The target is a protein from the Microgenomates group that contains a HicB-like antitoxin domain, a type found in bacterial toxin-antitoxin systems.

Target sequence: MKIAAPMTVKIMIDKRSKDAPFVAYTPELDVASCGPTEDKARQNLHEAIEIVLEEAERKGRLKELLEELGFQKKKGRLIPPRVTFETFLFPKIRLT

The site comprises the target's N-terminal strand, a neighbouring helical surface and a stretch near its C-terminus. The starting design is an 85-residue minibinder.

Starting sequence: SNRSAGNIDLSVLGPGTVLQFKFVLRDEDGLHVLDLSLRLDSSGRIVATLEAPASVIDDPDKREDIREGLEDALGTDDFDIEYVQ

Here is the predicted structure of the unmutated complex.
């Protein structure tokens, strides 16, 4: 079963953390990592994705994991779920 | 419904914006996690830049899998792929 697909990356700031305030998260795989800079958080997420997927594959559970995360089969490939982005403005917020 | 095609929300992609992803490529040879960015060129065409090792860039079967995966994700075949090491 093949995978060839992009995974979304969201970068956030966790102001509760002094050592690793940048958090990188991928919703398709539900994996997060953090780092002292945005670039380091991305690199740590890269490695975390590798670890999660390689571990699941080694245990013979990769397909089960991805299906639980909402991946679907298409002609011998597993396709990630759709991710969308929405922003709301609160109607009672006033700016001058 | 009249939603945008593909698995990725392209509504946030515009002039001067770069979207960044981790691209997962898995086949019988193993697993690669690659850096992918999407941008628009000056004509409004989607350009996908994929940072990958030579073992990926030089393998036509892997390039075909990447193109098909991006076609599915973007809901179109109207884009360019740039490979960087």
């Amino acid at each position: 079963m093949k995978i060839a697909a992009p995974m979304t990356v969201k970068i956030m700031i966790d102001k509760r953390s002094k050592d690793a305030p940048f958090v990188a998260y991928t919703p398709e795989l539900d994996v997060a990592s953090c780092g002292p800079t945005e670039d380091k958080a991305r690199q740590n997420l890269h490695e975390a994705i590798e670890i999660v997927l390689e571990e699941a594959e080694r245990k013979g559970r990769l397909k089960e994991l991805l299906e639980e995360l909402g991946f679907q089969k298409k002609k011998g490939r597993l396709i990630p779920p759709r991710v969308t982005f929405e922003t709301f403005l609160f109607p009672k917020i006033r700016l001058t | 419904s009249n939603r945008s095609a593909g698995n990725i929300d392209l509504s946030v992609l515009g002039p001067g914006t770069v979207l960044q992803f981790k691209f997962v490529l898995r086949d019988e040879d193993g697993l690669h996690v690659l850096d992918l960015s999407l941008r628009l060129d000056s004509s409004g065409r989607i350009v996908a830049t994929l940072e990958a090792p030579a073992s990926v860039i030089d393998d036509p079967d892997k390039r075909e899998d990447i193109r098909e995966g991006l076609e599915d994700a973007l809901g179109t075949d109207d884009f360019d792929i740039e490979y960087v090491q």

The binder's first strand pairs with the target's strand from Ile3 to Met7, while its N-terminal loop follows target Pro80 to Phe85. Nothing here is measured in a laboratory: every structure is predicted, and every effect is judged by computation.

Round 1 introduces I8K, F23E and R26K, and scores far below the starting design. No reliable complex is predicted, so only the old contacts offer clues. Binder Ile8 rests on target Pro6, and binder Phe23 covers target Ala4, Ala5 and Pro6. Charged groups probably suit this nonpolar patch poorly, although their effect cannot be separated from that of R26K. The start remains the working design.

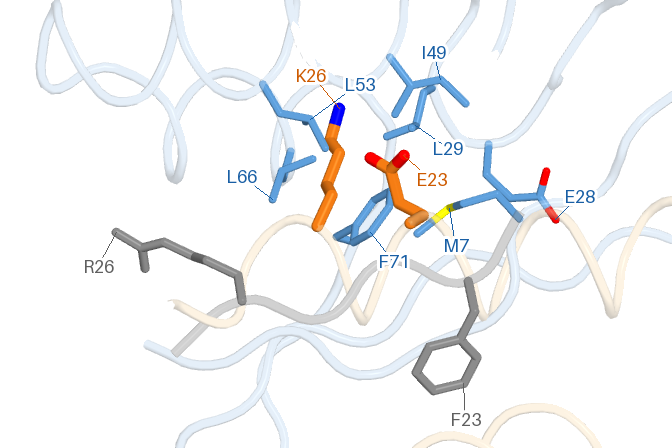
R26K and F23E, laid onto the earlier pose near target Met7, Ile49 and Leu53, with old side chains gray, new ones orange and target residues blue. Only one of the repeated predictions is pictured each time, with dashes for its possible hydrogen bonds; a bond that most other predictions lack is treated as absent in the text.

Round 2 tries V24Y, L25W and L34H, and the predicted effect is strongly negative. The binder can no longer be placed with confidence. Its Val24 normally fits against target Ile3, Met7 and Leu53, where tyrosine may be too large. The two replaced leucines only graze the target, so changing them might instead disturb the binder's fold.

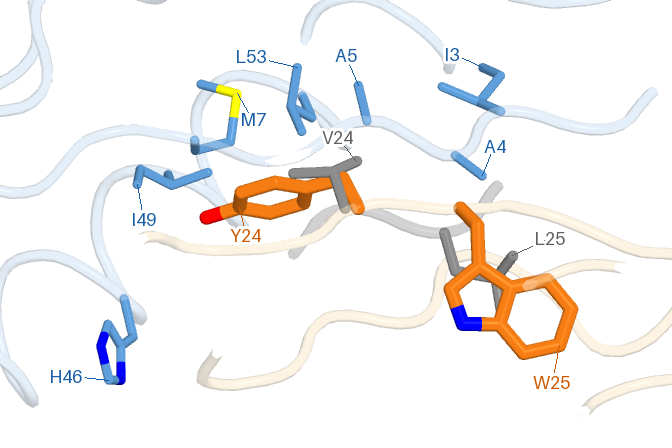
V24Y and L25W beside target Ile3, Ala4, Met7 and Leu53.

With V12L, F21L and R26T in round 3, predicted binding is reduced. Binder Leu12 gains a contact with target Phe85, but Leu21 keeps only Met7 of the target's Pro6, Met7 and Thr8. Binder Thr26 still bonds to target Ile3, yet loses arginine's salt bridge to Glu57 and its packing against Leu62. The smaller strand residues may give up more than the loop gains.

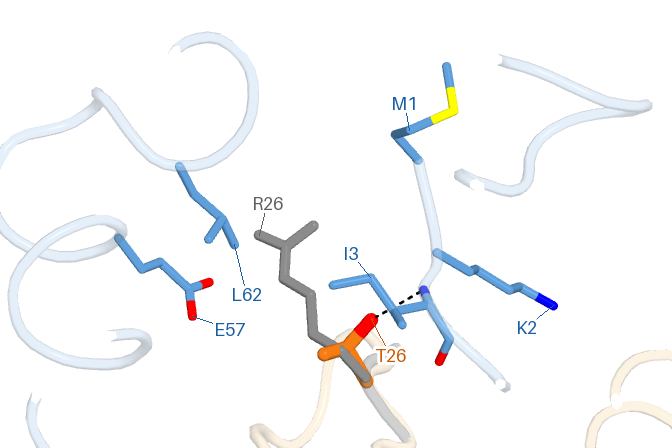
R26T with target Met1, Ile3, Glu57 and Leu62.

Round 4 combines Q20E, V24W and G69D, and scores far below the working design. Without a dependable pose the cause is uncertain, but a large ring again replaces binder Val24, consistent with limited room between the target's strand and helix.

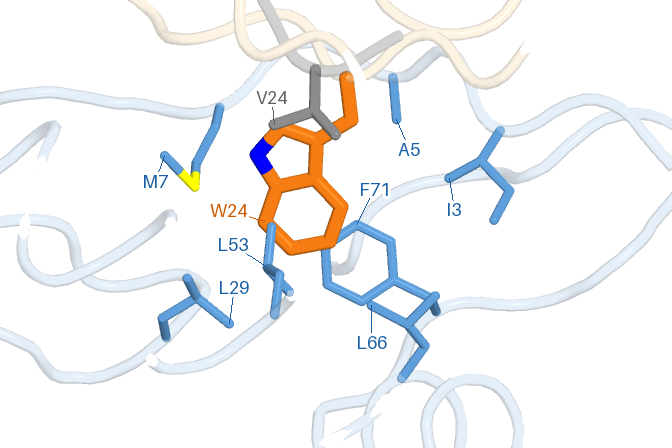
V24W among target Ile3, Ala5, Met7 and Leu53.

In round 5, D9F, F21V and L25V greatly reduce predicted binding, and no clear binding mode emerges. Binder Asp9 ordinarily lies against target Thr84 and Phe85 and hydrogen-bonds to the latter's backbone, which a phenylalanine side chain cannot do. Losing that bond may contribute, as may shortening the two strand residues.

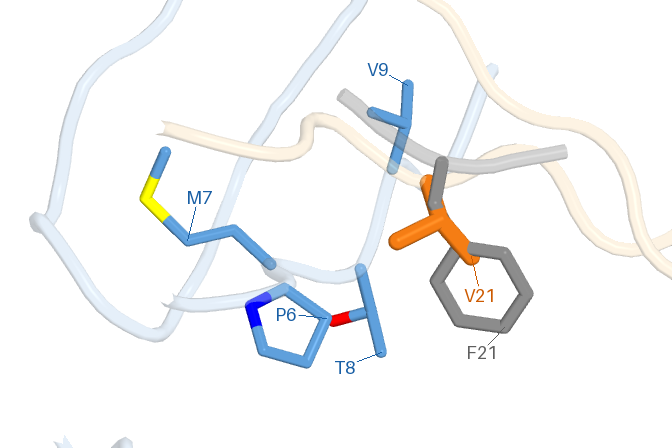
F21V beside target Pro6, Met7, Thr8 and Val9.

Round 6 makes F23M, L36Q and A73S, with a negative predicted effect. Binder Met23 retains target Ala4 and Ala5 but misses Pro6, while binder Gln36 and Ser73 put polar groups near that proline. Although binder Leu70 now touches it, the proline ring probably prefers its former, more hydrophobic cover.

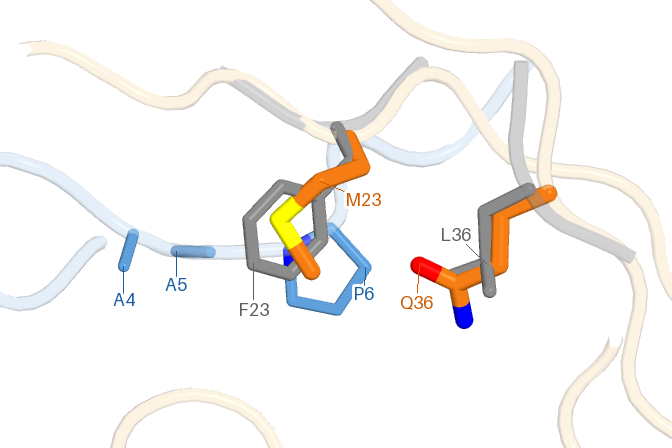
F23M and L36Q with target Ala4, Ala5 and Pro6.

Round 7 brings K22R, D27R and D72Y, and the variant scores far below the working design. Its placement is too uncertain to interpret. Binder Asp27 had touched target Lys2, and binder Asp72 had formed salt bridges with target Lys74 and Arg77. Removing acids and adding an arginine beside these basic residues plausibly spoils the charge match.

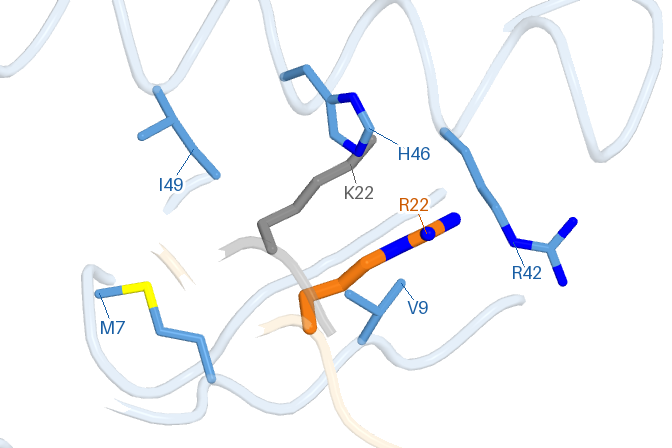
K22R near target Met7, Arg42, His46 and Ile49.

For R3F, S4E and N7D in round 8, the predicted effect is negative. The binder loop loses the hydrogen bond from position 4 to target Arg82, and those from position 7 to target Pro80 and Val83. Neither new acid forms a salt bridge with Arg82, suggesting that nearby opposite charge is a poor replacement for well-placed hydrogen bonds.

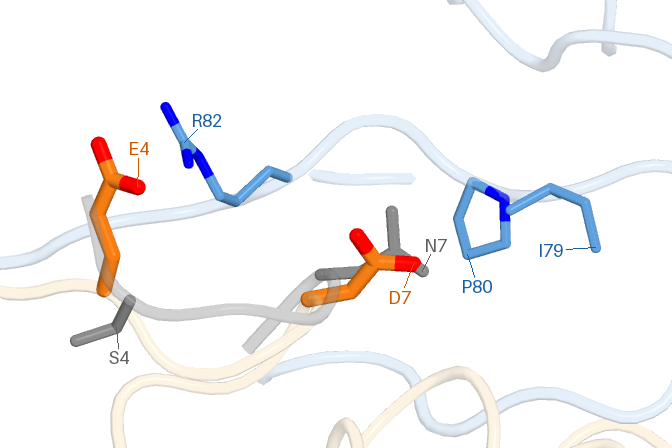
N7D and S4E near target Ile79, Pro80 and Arg82.

Round 9 introduces K22L, R26M and D35P, and predicted binding is improved. Binder Leu22 gives up lysine's hydrogen bond to target His46, but packs against Val9 and Leu45 as well as His46 and Ile49. Binder Met26 exchanges the salt bridge with target Glu57 for packing, and still reaches Ile3 and Leu62. Both keep their backbone pairing, while binder Pro35 makes no consistent contact at this stage. Nonpolar side chains appear to suit these largely hydrophobic surroundings, though no substitution is tested alone. All three enter the working design.

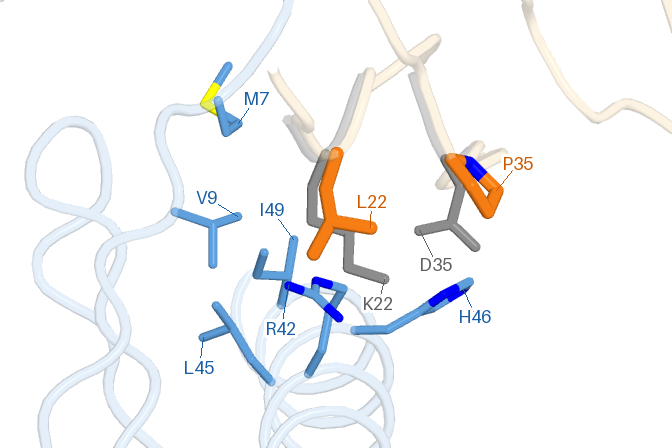
K22L and D35P with target Val9, Leu45, His46 and Ile49.

Round 10 tries V12P, Q20E and F21H, and scores above the new working design. Binder Glu20 lies against target Arg42 where glutamine made a hydrogen bond, and binder His21 keeps target Pro6 and Met7 but releases Thr8. Binder Pro12 has no lasting contact, yet nearby Asp9 gains a backbone hydrogen bond with target Val83. Proline may stiffen the loop, and glutamate may complement the arginine's charge. All three are carried forward, which also makes Q20E a less likely culprit in round 4.

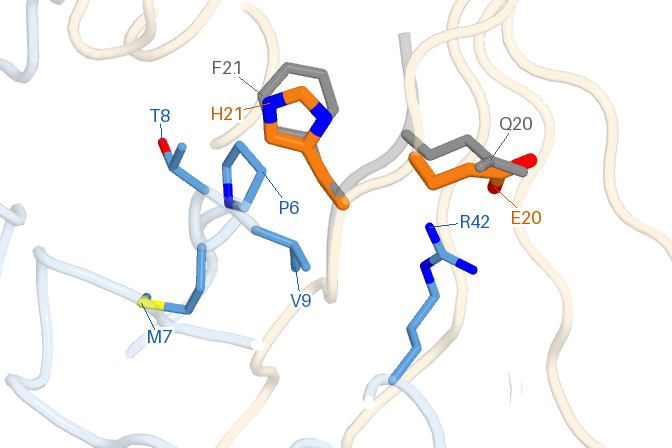
F21H and Q20E with target Pro6, Met7, Thr8 and Arg42.

In round 11, G6D, D9T and L22F reduce predicted binding. Binder Phe22 packs broadly, reaching target Met7 and Thr26, but binder Thr9 loses its hold on the target and Asn7 no longer pairs with target Val83. Loosening the loop may outweigh anything the larger ring offers.

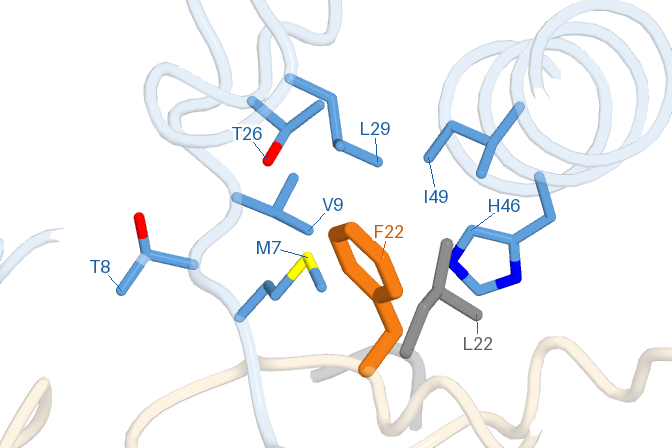
L22F among target Met7, Val9, Thr26, His46 and Ile49.

Round 12 combines D27E, E68K and G69R, with a strongly negative predicted effect. No trustworthy pose results. Binder positions 68 and 69 lie in the second helix close to target Arg77, so repulsion is plausible, as is crowding where arginine replaces glycine.

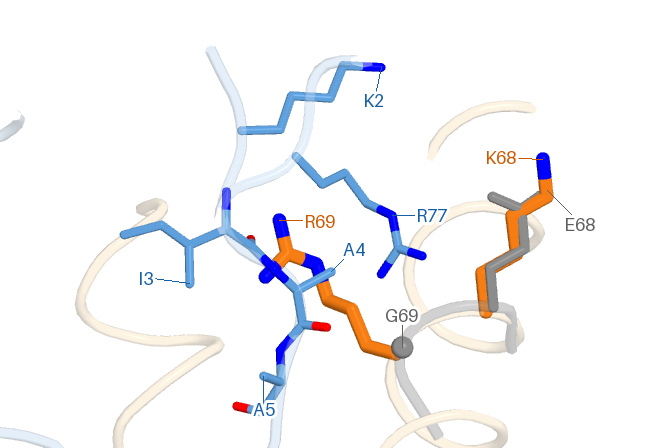
G69R and E68K, laid onto the earlier pose near target Lys2, Ala4 and Arg77.

The round 13 variant, carrying G6F, V24I and D72E, scores below the working design. Binder Ile24 loses contact with target Leu53, and binder Glu72 bridges only to target Lys74, leaving Arg77 to binder Glu68. Binder Asn7 and Asp9 also lose their backbone bonds to target Val83, so the cost could lie in the loop as much as in the two conservative substitutions.

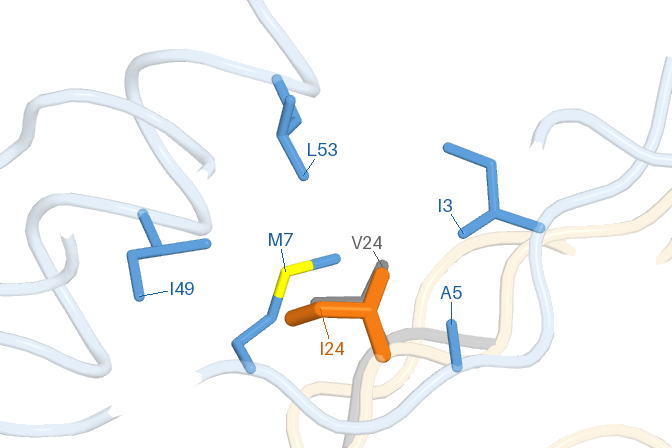
V24I with target Ile3, Ala5, Met7 and Leu53.

Round 14 makes D9E, E68V and L70W, and predicted binding is reduced. Binder Val68 and Trp70 meet target Arg77 and Pro6 respectively, but the binder shifts, its Glu9 disengages and its Asn7 stops pairing with target Val83. Glutamate preserves aspartate's charge, so length may matter at position 9, although the bulky tryptophan could also drive the movement.

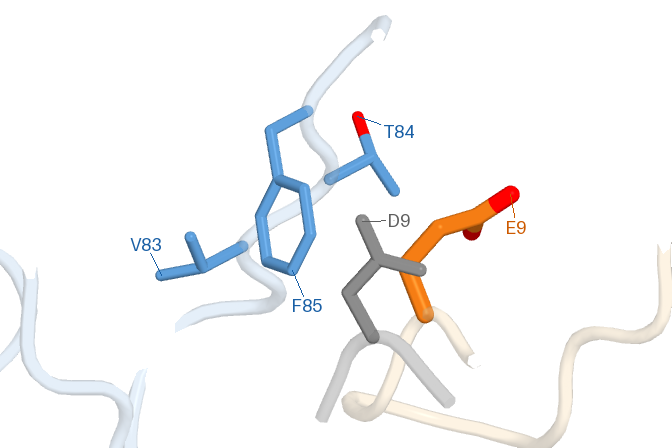
D9E beside target Val83, Thr84 and Phe85.

With N7T, H21F and L22V in round 15, predicted binding is essentially unchanged. Binder Thr7 keeps the backbone bond to target Val83, and binder Phe21 trades target Pro6 for Thr8. Binder Val22 still pairs with target Met7 and packs against Val9 and His46. Preserved backbone bonds and similar nonpolar packing probably explain the tolerance. The working design stays as it is.

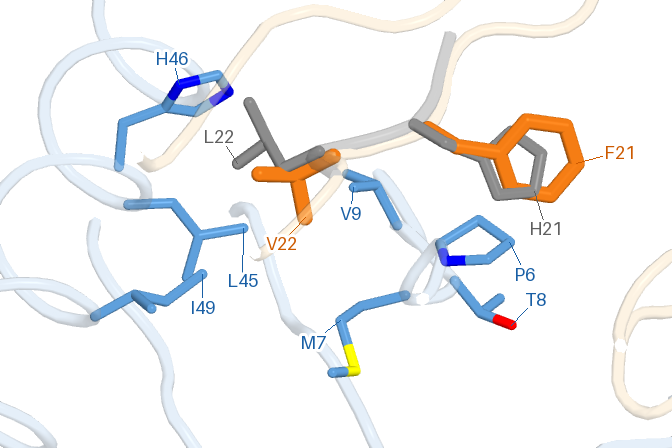
L22V and H21F with target Met7, Thr8, Val9 and His46.

Round 16 tests G6S, D9S and D65E, and scores far below the working design. Binder Glu65 preserves the salt bridge to target Lys2, and Ser6, like glycine, only brushes target Arg82. The clearest losses are at binder Ser9, which merely skims target Val83 to Phe85, and at binder Asn7, which loses its bond to Val83. This again implicates the loop, though the contacts do not explain why the drop exceeds those in rounds 11 and 14.

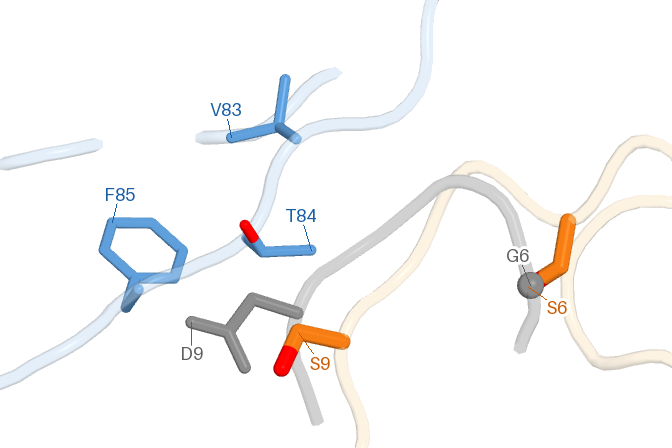
D9S and G6S near target Val83, Thr84 and Phe85.

In round 17, H21N, L31I and L36I have a roughly neutral predicted effect. Binder Asn21 keeps target Met7, and binder Ile31 keeps target Leu53 and Glu54. Packing thins at target Pro6 and Glu50, while binder Asn7 and Ile8 gain contacts with target Arg82 and Met7, perhaps in compensation. These substitutions are not adopted.

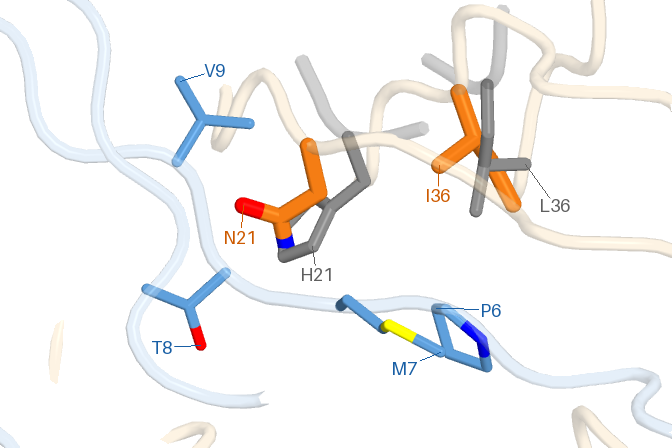
H21N and L36I beside target Pro6, Met7, Thr8 and Val9.

The best design is therefore that of round 10, carrying V12P, Q20E, F21H, K22L, R26M and D35P. It scores far above the start, and its interface is predicted with confidence.

Final sequence: SNRSAGNIDLSPLGPGTVLEHLFVLMDEDGLHVLPLSLRLDSSGRIVATLEAPASVIDDPDKREDIREGLEDALGTDDFDIEYVQ

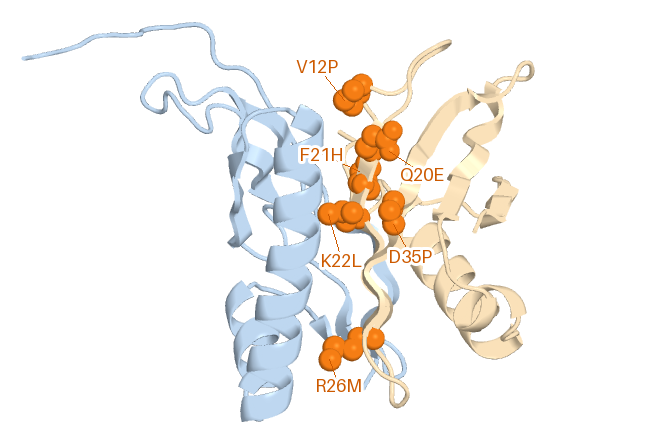
The final complex, with the target pale blue, the binder pale orange and side chains that differ from the start as orange spheres.

Against this target, the predictions favor a binder strand whose positions 22, 24 and 26 pair through the backbone with target Met7, Ala5 and Ile3. They favor an aliphatic residue such as leucine or valine at 22, compact valine at 24, and a long nonpolar side chain such as methionine at 26. Binder Phe23 and its hydrophobic neighbours cover target Ala4 to Pro6, while position 21 accommodates histidine, phenylalanine or asparagine. In the binder loop, positions 7 and 9 pair with target Val83; asparagine or threonine serves at 7, but every variant lacking Asp9 scores lower. Acids at binder positions 20, 27, 65 and 72 face target Arg42, Lys2, Lys74 and Arg77.

Because the substitutions come in groups, each preference remains an inference. With that caution, the predictions argue against large rings at binder position 24, charge at 23, basic residues opposite the target's lysines and Arg77, and changes that loosen the loop from target Val83 to Phe85.